A binder for this site had to cover exposed aromatic and aliphatic side chains while also satisfying the charged groups beside them, on a surface built from helices, strands and loops. The target was an Activator of Hsp90 ATPase homologue 1/2-like C-terminal domain-containing protein from Alphaproteobacteria, and the binder was a 120-residue nanobody.

Target sequence: MLKPIDLIFERDIRASLATVWACLTDPKLIAQWFFAVDFKPLVGHRFRISGEAVPGWRGWTEVEVLEIVAPTHMAWSFDCADKAPAGRVVFSLQQHVGFVRLVLTHNGQVPATTLRLLGAGWEEYTGNLRTLAETL

Starting nanobody: QLQLVESGGGLVQPGGSLRLSCEASGFTFSRYTMAWYRQAPGKQRELVAFIDKTGYAAYADSVKGRFTISRDNAKNTVYLQMNSLRPEDTAIYYCAKFRFPAPRSDRNYWGKGTPVTVSS

Co-folded model of the target and the binder:
């Protein structure tokens, strides 16, 4: 049974906009907060996130870069479960005085266990991203 | 600093039961997904079960129906009730704040674990 994904995460990051954008678009930095992937900042580029299967995740996610508006916006398709349509992940950056606000949204449909794993994963990964960006 | 102390392991006959405990400190326990992992000799550490902050639990196929993960946020403690134990459950059991993938050899992430031996 598929459940709706309607996840939103917000992090205020004490780093420059350029630094946070690099964390989102440089595969060497992506590997430090997320996964080691063949990322390229090109609309239409596809890559696979791979790992050991666990309850709720088959062991891979197929991703396509859907949108890029440097240095503030990127969107991915996110196909992480069999028999579920690809979801949509959006990274948005907003410059404020003294910090950059990251908003990550994930919308779509997945099985219930997968939804719990996505929630826990994005909570951890967006926290790791903030820590990385603030230490560069 | 994050600290996780596992206990409750021991020697048990096939078909027996054990209840593992893990007391956590150094982070806001109630906000995080907690997990049990195990590592048999010569094998990689594998996820056994996780429980999210709402109490939703999921299990590896090899333990489903036999093991139950639970948490007590007031005591900063996560539990693993292991029933109908089999020799293949023999391993060192570790609790952790759930990460994916888990670090293989970070001493600051992994404690000593609690050994479980199921003898035939």

All structures and outcomes here were computed, and none was measured. Numbering runs sequentially along each chain and follows no antibody scheme. Each step made one substitution in the parent, meaning the best design up to that point.

The first step, T to I at position 54 in CDR2, appeared detrimental to predicted binding. The parent's threonine formed a hydrogen bond with target R116. Isoleucine is similarly branched but has no hydroxyl, so it probably deprived the arginine of a polar partner. The variant could not be placed reliably on the target, and the parent stayed.

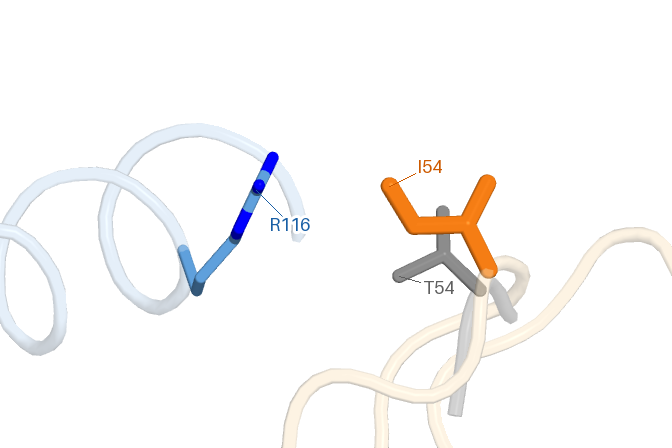
T to I at position 54 beside target R116, with the old side chain gray, the new one orange and target residues blue. Each close-up shows one of several predicted models, with close polar atoms joined by dashes; the text follows the consensus of the predictions, so the two can differ.

The next step tried R to G at position 99 in CDR3; modelled binding dropped. Binder R99 had made a salt bridge with target E124. Glycine removes the charge and also loosens the backbone. Either could have mattered, and no dependable complex emerged to separate them.

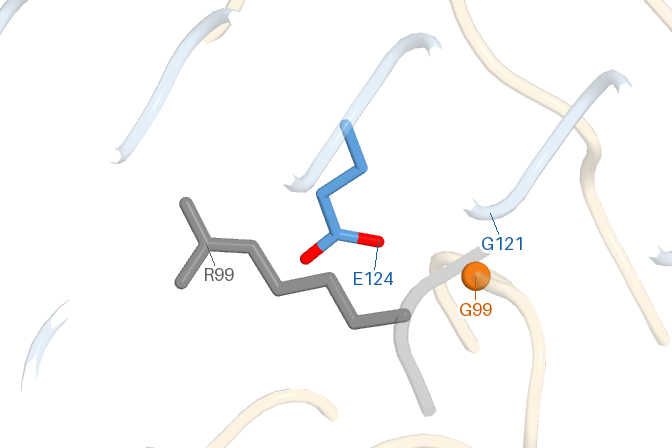
R to G at position 99, with target G121 and E124.

Changing T to Y at position 54 left the nanobody a weaker binder in the prediction. Tyrosine retains a hydroxyl, but carries it at the end of a large ring, plausibly too far out to reproduce the threonine's hydrogen bond to target R116. Its actual placement remained uncertain.

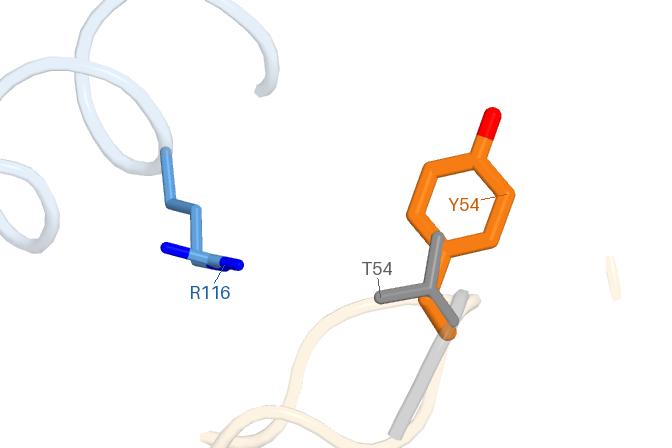
T to Y at position 54, with target R116.

A near match in shape, D to N at position 52 in CDR2, greatly weakened predicted binding. The aspartate had formed a salt bridge with target R116, whereas the variant had no convincing bound arrangement. Since asparagine is about the same size but neutral, the charge was probably what counted.

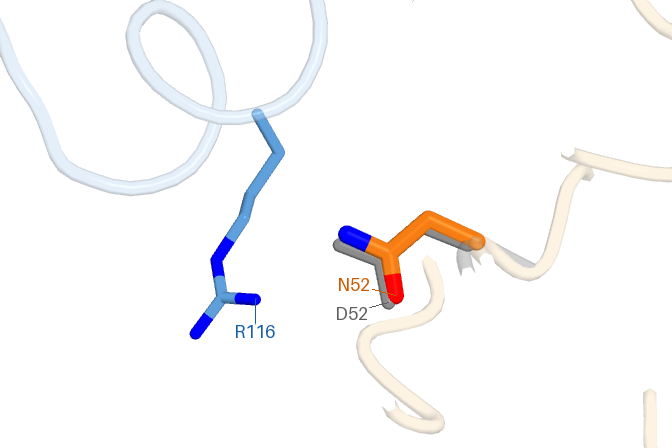
D to N at position 52 near target R116, with the variant laid onto the parent's pose.

With Y changed to T at position 56 in CDR2, binding was expected to be poorer. Binder Y56 lay against target T113 and R116 and hydrogen-bonded to both the side chain and backbone of T113. The variant's contacts could not be established, but threonine was presumably too short to supply the ring's surface or the hydroxyl's reach.

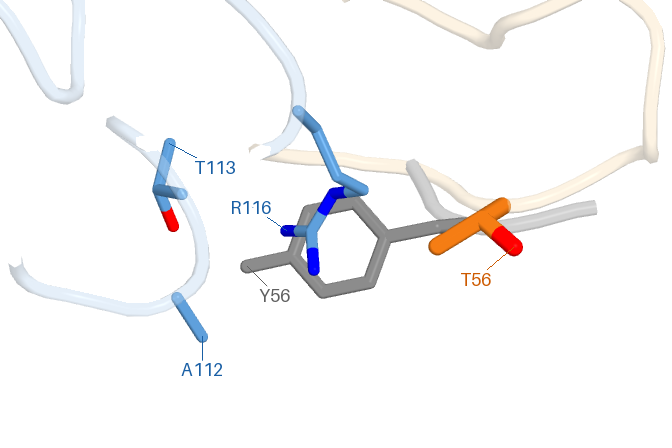
Y to T at position 56, with target A112, T113 and R116.

The substitution of D to Y at position 52 appeared severely detrimental to computed binding. It exchanged the acidic partner of target R116 for a bulky neutral ring, and no trustworthy complex resulted. Crowding may have contributed, although the asparagine variant suggested that losing the charge was damaging enough.

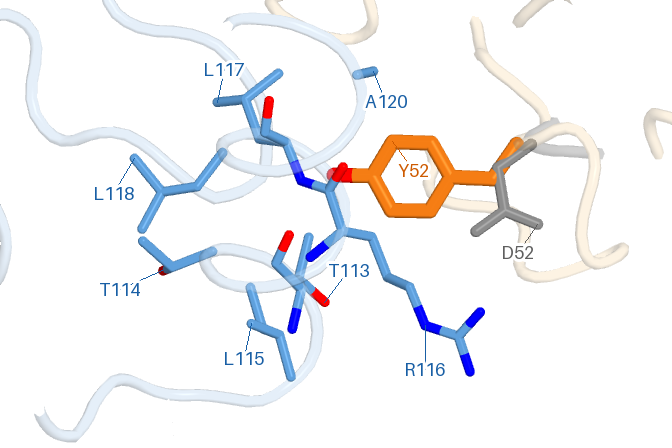
D to Y at position 52, laid onto the parent's pose, with target residues including T113, R116, L117 and A120.

Still on the starting design, the next step tried F to I at position 100 in CDR3; modelled binding rose. Both residues rested against target F35 and W57, and both made a hydrogen bond from their backbone to target Y125. The branched aliphatic group may have fitted the aromatic patch more comfortably, but the unchanged partners did not explain the gain. The I100 variant became the parent.

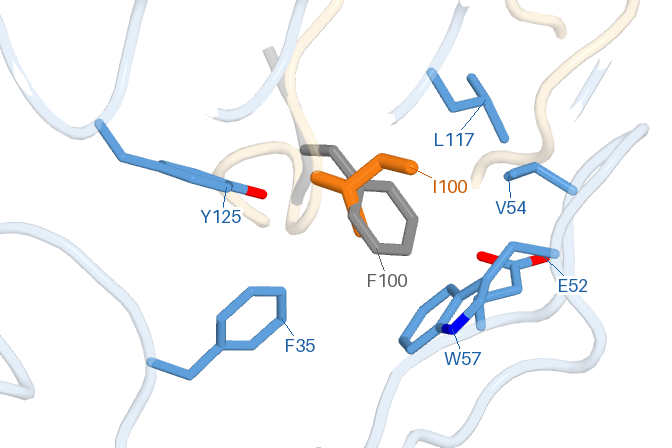
F to I at position 100, with target residues including F35, W57 and Y125.

Changing T to D at position 54 made the nanobody a stronger predicted binder. The hydrogen bond to target R116 became a salt bridge, adding another carboxylate alongside binder D52. A short acidic side chain seemed to suit this arginine better than threonine, while the larger, uncharged isoleucine and tyrosine had suited it less. D54 was carried forward with I100.

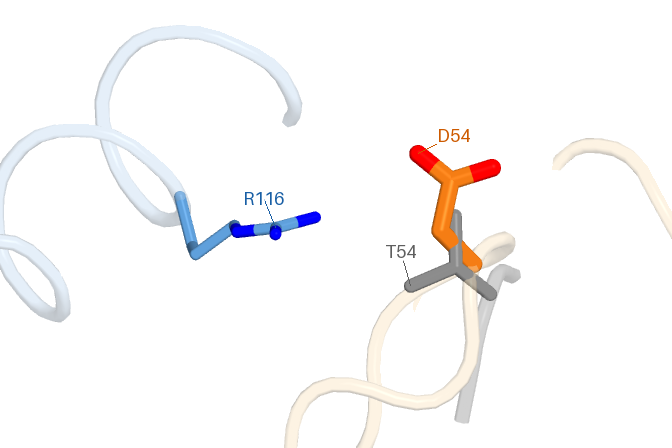
T to D at position 54, with target R116.

An added hydroxyl, A to S at position 58 in CDR2, sharply weakened modelled binding. Alanine and serine alike only grazed target P55 and T113, yet the binder shifted on the target. The local contacts offered no clear reason for so large a loss, and the parent kept its alanine.

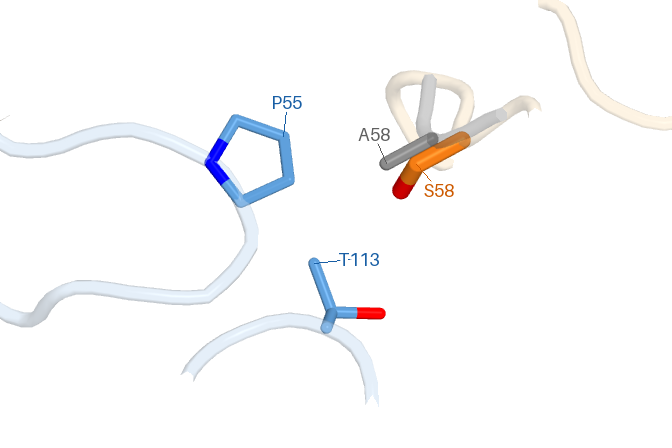
A to S at position 58, with target P55 and T113.

When D to Y at position 52 was made in the current parent, binding was again expected to be far poorer. The salt bridge from this position to target R116 was forfeited, and the binder found no reliable placement. The acid now at position 54 apparently could not compensate.

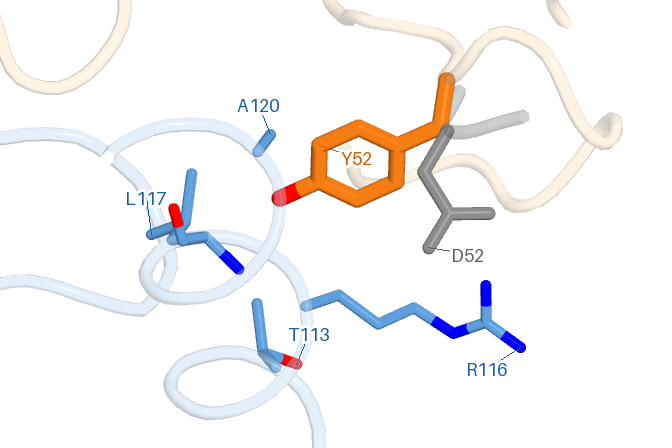
D to Y at position 52, with target T113, R116, L117 and A120.

The substitution of Y to L at position 56 appeared highly detrimental to predicted binding. In this parent, tyrosine covered target A112, T113 and R116 and hydrogen-bonded to T113; leucine kept only the packing against R116. Elsewhere, binder F50 and A58 gained contact with target P55, while F50 lost target T113 and binder L47 lost P55. A hydrophobic side chain alone seemed a poor replacement for a ring bearing a hydroxyl.

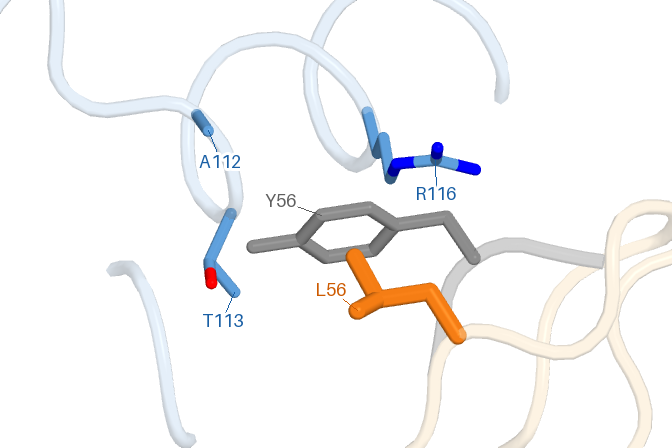
Y to L at position 56, with target A112, T113 and R116.

Another step tried F to I at position 50 in CDR2; computed binding fell steeply. The phenylalanine had pressed against target T113 and L117, which the shorter isoleucine perhaps could not span, though its complex was too uncertain to tell. The same exchange had helped at position 100, a reminder that a substitution's value depends on its surroundings.

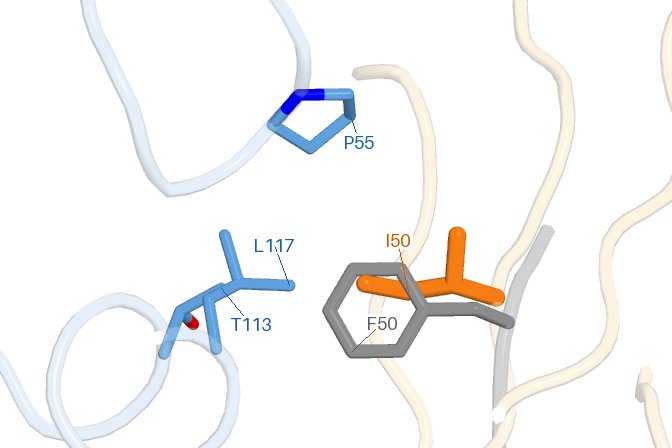
F to I at position 50, with target P55, T113 and L117.

Changing Y to T at position 56, this time alongside D54 and I100, left a much weaker binder in the prediction. No credible bound structure emerged. As with leucine, the likely cost was the tyrosine's combination of broad packing and hydrogen bonding around target T113.

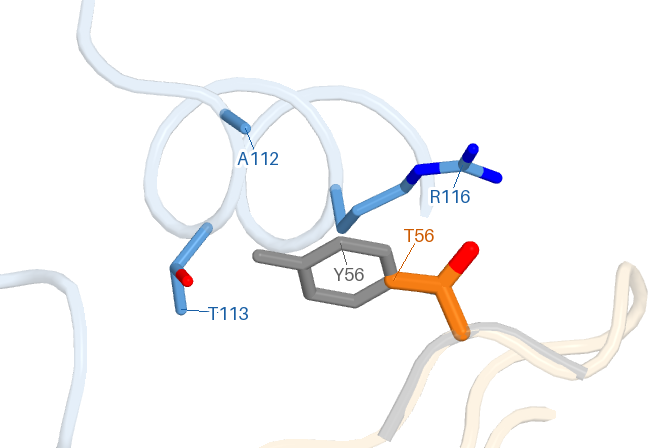
Y to T at position 56, laid onto the parent's pose, with target A112, T113 and R116.

An added negative charge, S to D at position 105 in CDR3, left predicted binding essentially as it was. Neither residue had a persistent partner on the target, which probably explained the indifference. Binder R31 ceased to lie near the similarly charged target R11, with no evident benefit, and the substitution was not kept.

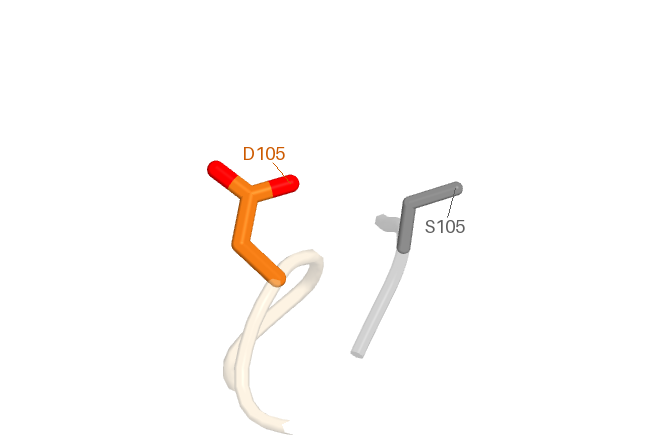
S to D at position 105, with no target residue near enough to draw.

With R changed to L at position 31 in CDR1, binding was expected to be comparable. The arginine had made a salt bridge with target E123 but also sat near the positive target R11, whereas leucine made no lasting contact. Removing an attraction and a repulsion together may have roughly cancelled out. The parent retained R31.

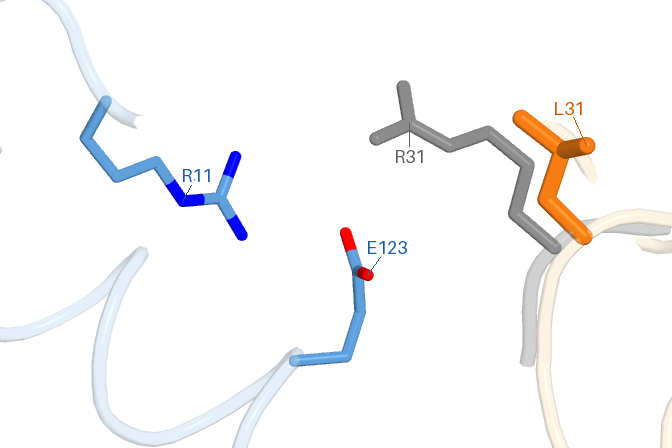
R to L at position 31, with target R11 and E123.

The substitution of P to M at position 101 in CDR3 appeared highly beneficial to predicted binding. Proline had rested on target F35; methionine reached target W57, C80, L117 and L118, and the binder settled into a different pose. Binder R31 left target R11 and E123 to hydrogen-bond with N128 and the backbone of E124. Binder Y32 gained packing against target E124, and binder L47 lost contact with target P55. Methionine's long, flexible, nonpolar chain probably suited the hydrophobic cluster, and releasing proline's backbone constraint may also have helped. M101 was kept.

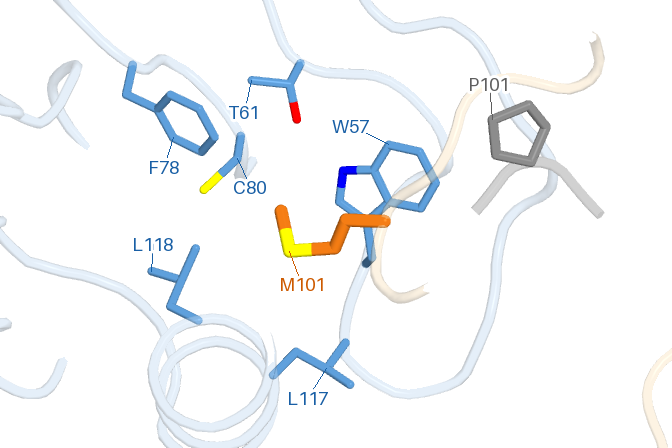
P to M at position 101, with the old binder laid onto the new pose and target residues including W57, C80, L117 and L118.

The best design overall combined D54, I100 and M101. It was predicted to bind far better than the start, and its interface was modelled with confidence.

Final nanobody: QLQLVESGGGLVQPGGSLRLSCEASGFTFSRYTMAWYRQAPGKQRELVAFIDKDGYAAYADSVKGRFTISRDNAKNTVYLQMNSLRPEDTAIYYCAKFRIMAPRSDRNYWGKGTPVTVSS

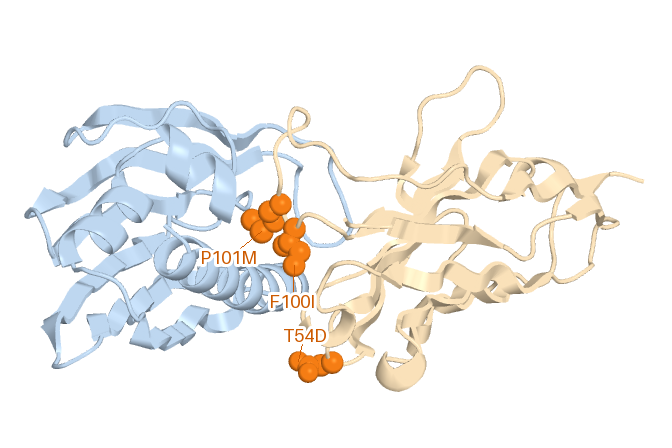
The whole final complex, with the target pale blue, the binder pale orange and side chains that differ from the start as orange spheres.

The predictions favored a binder that met the target's hydrophobic patch with aliphatic side chains in CDR3. In the final complex, a long M101 reached the cluster around target W57, while a branched I100 now lay against target L117, A120 and G121 and kept its backbone hydrogen bond to Y125. Arginine was preferred to glycine at binder position 99, although it ended up against target F35 and Y125, hydrogen-bonded to the backbone of F34. Polar partners completed this region: binder R31, Y32 and T33 engaged target E124 or N128, and binder K53 paired with target E123.

In CDR2, the predictions favored a short acid at position 52 facing target R116, phenylalanine at 50, tyrosine at 56 and alanine at 58. Aspartate also helped at 54. These preferences were established before M101 changed the pose, and neither the D54 salt bridge nor the Y56 hydrogen bonds featured in the final interface. The changes to avoid were neutralizing position 52, placing larger uncharged residues at 54, trading the rings at 50 or 56 for smaller side chains, and introducing serine at 58 or glycine at 99.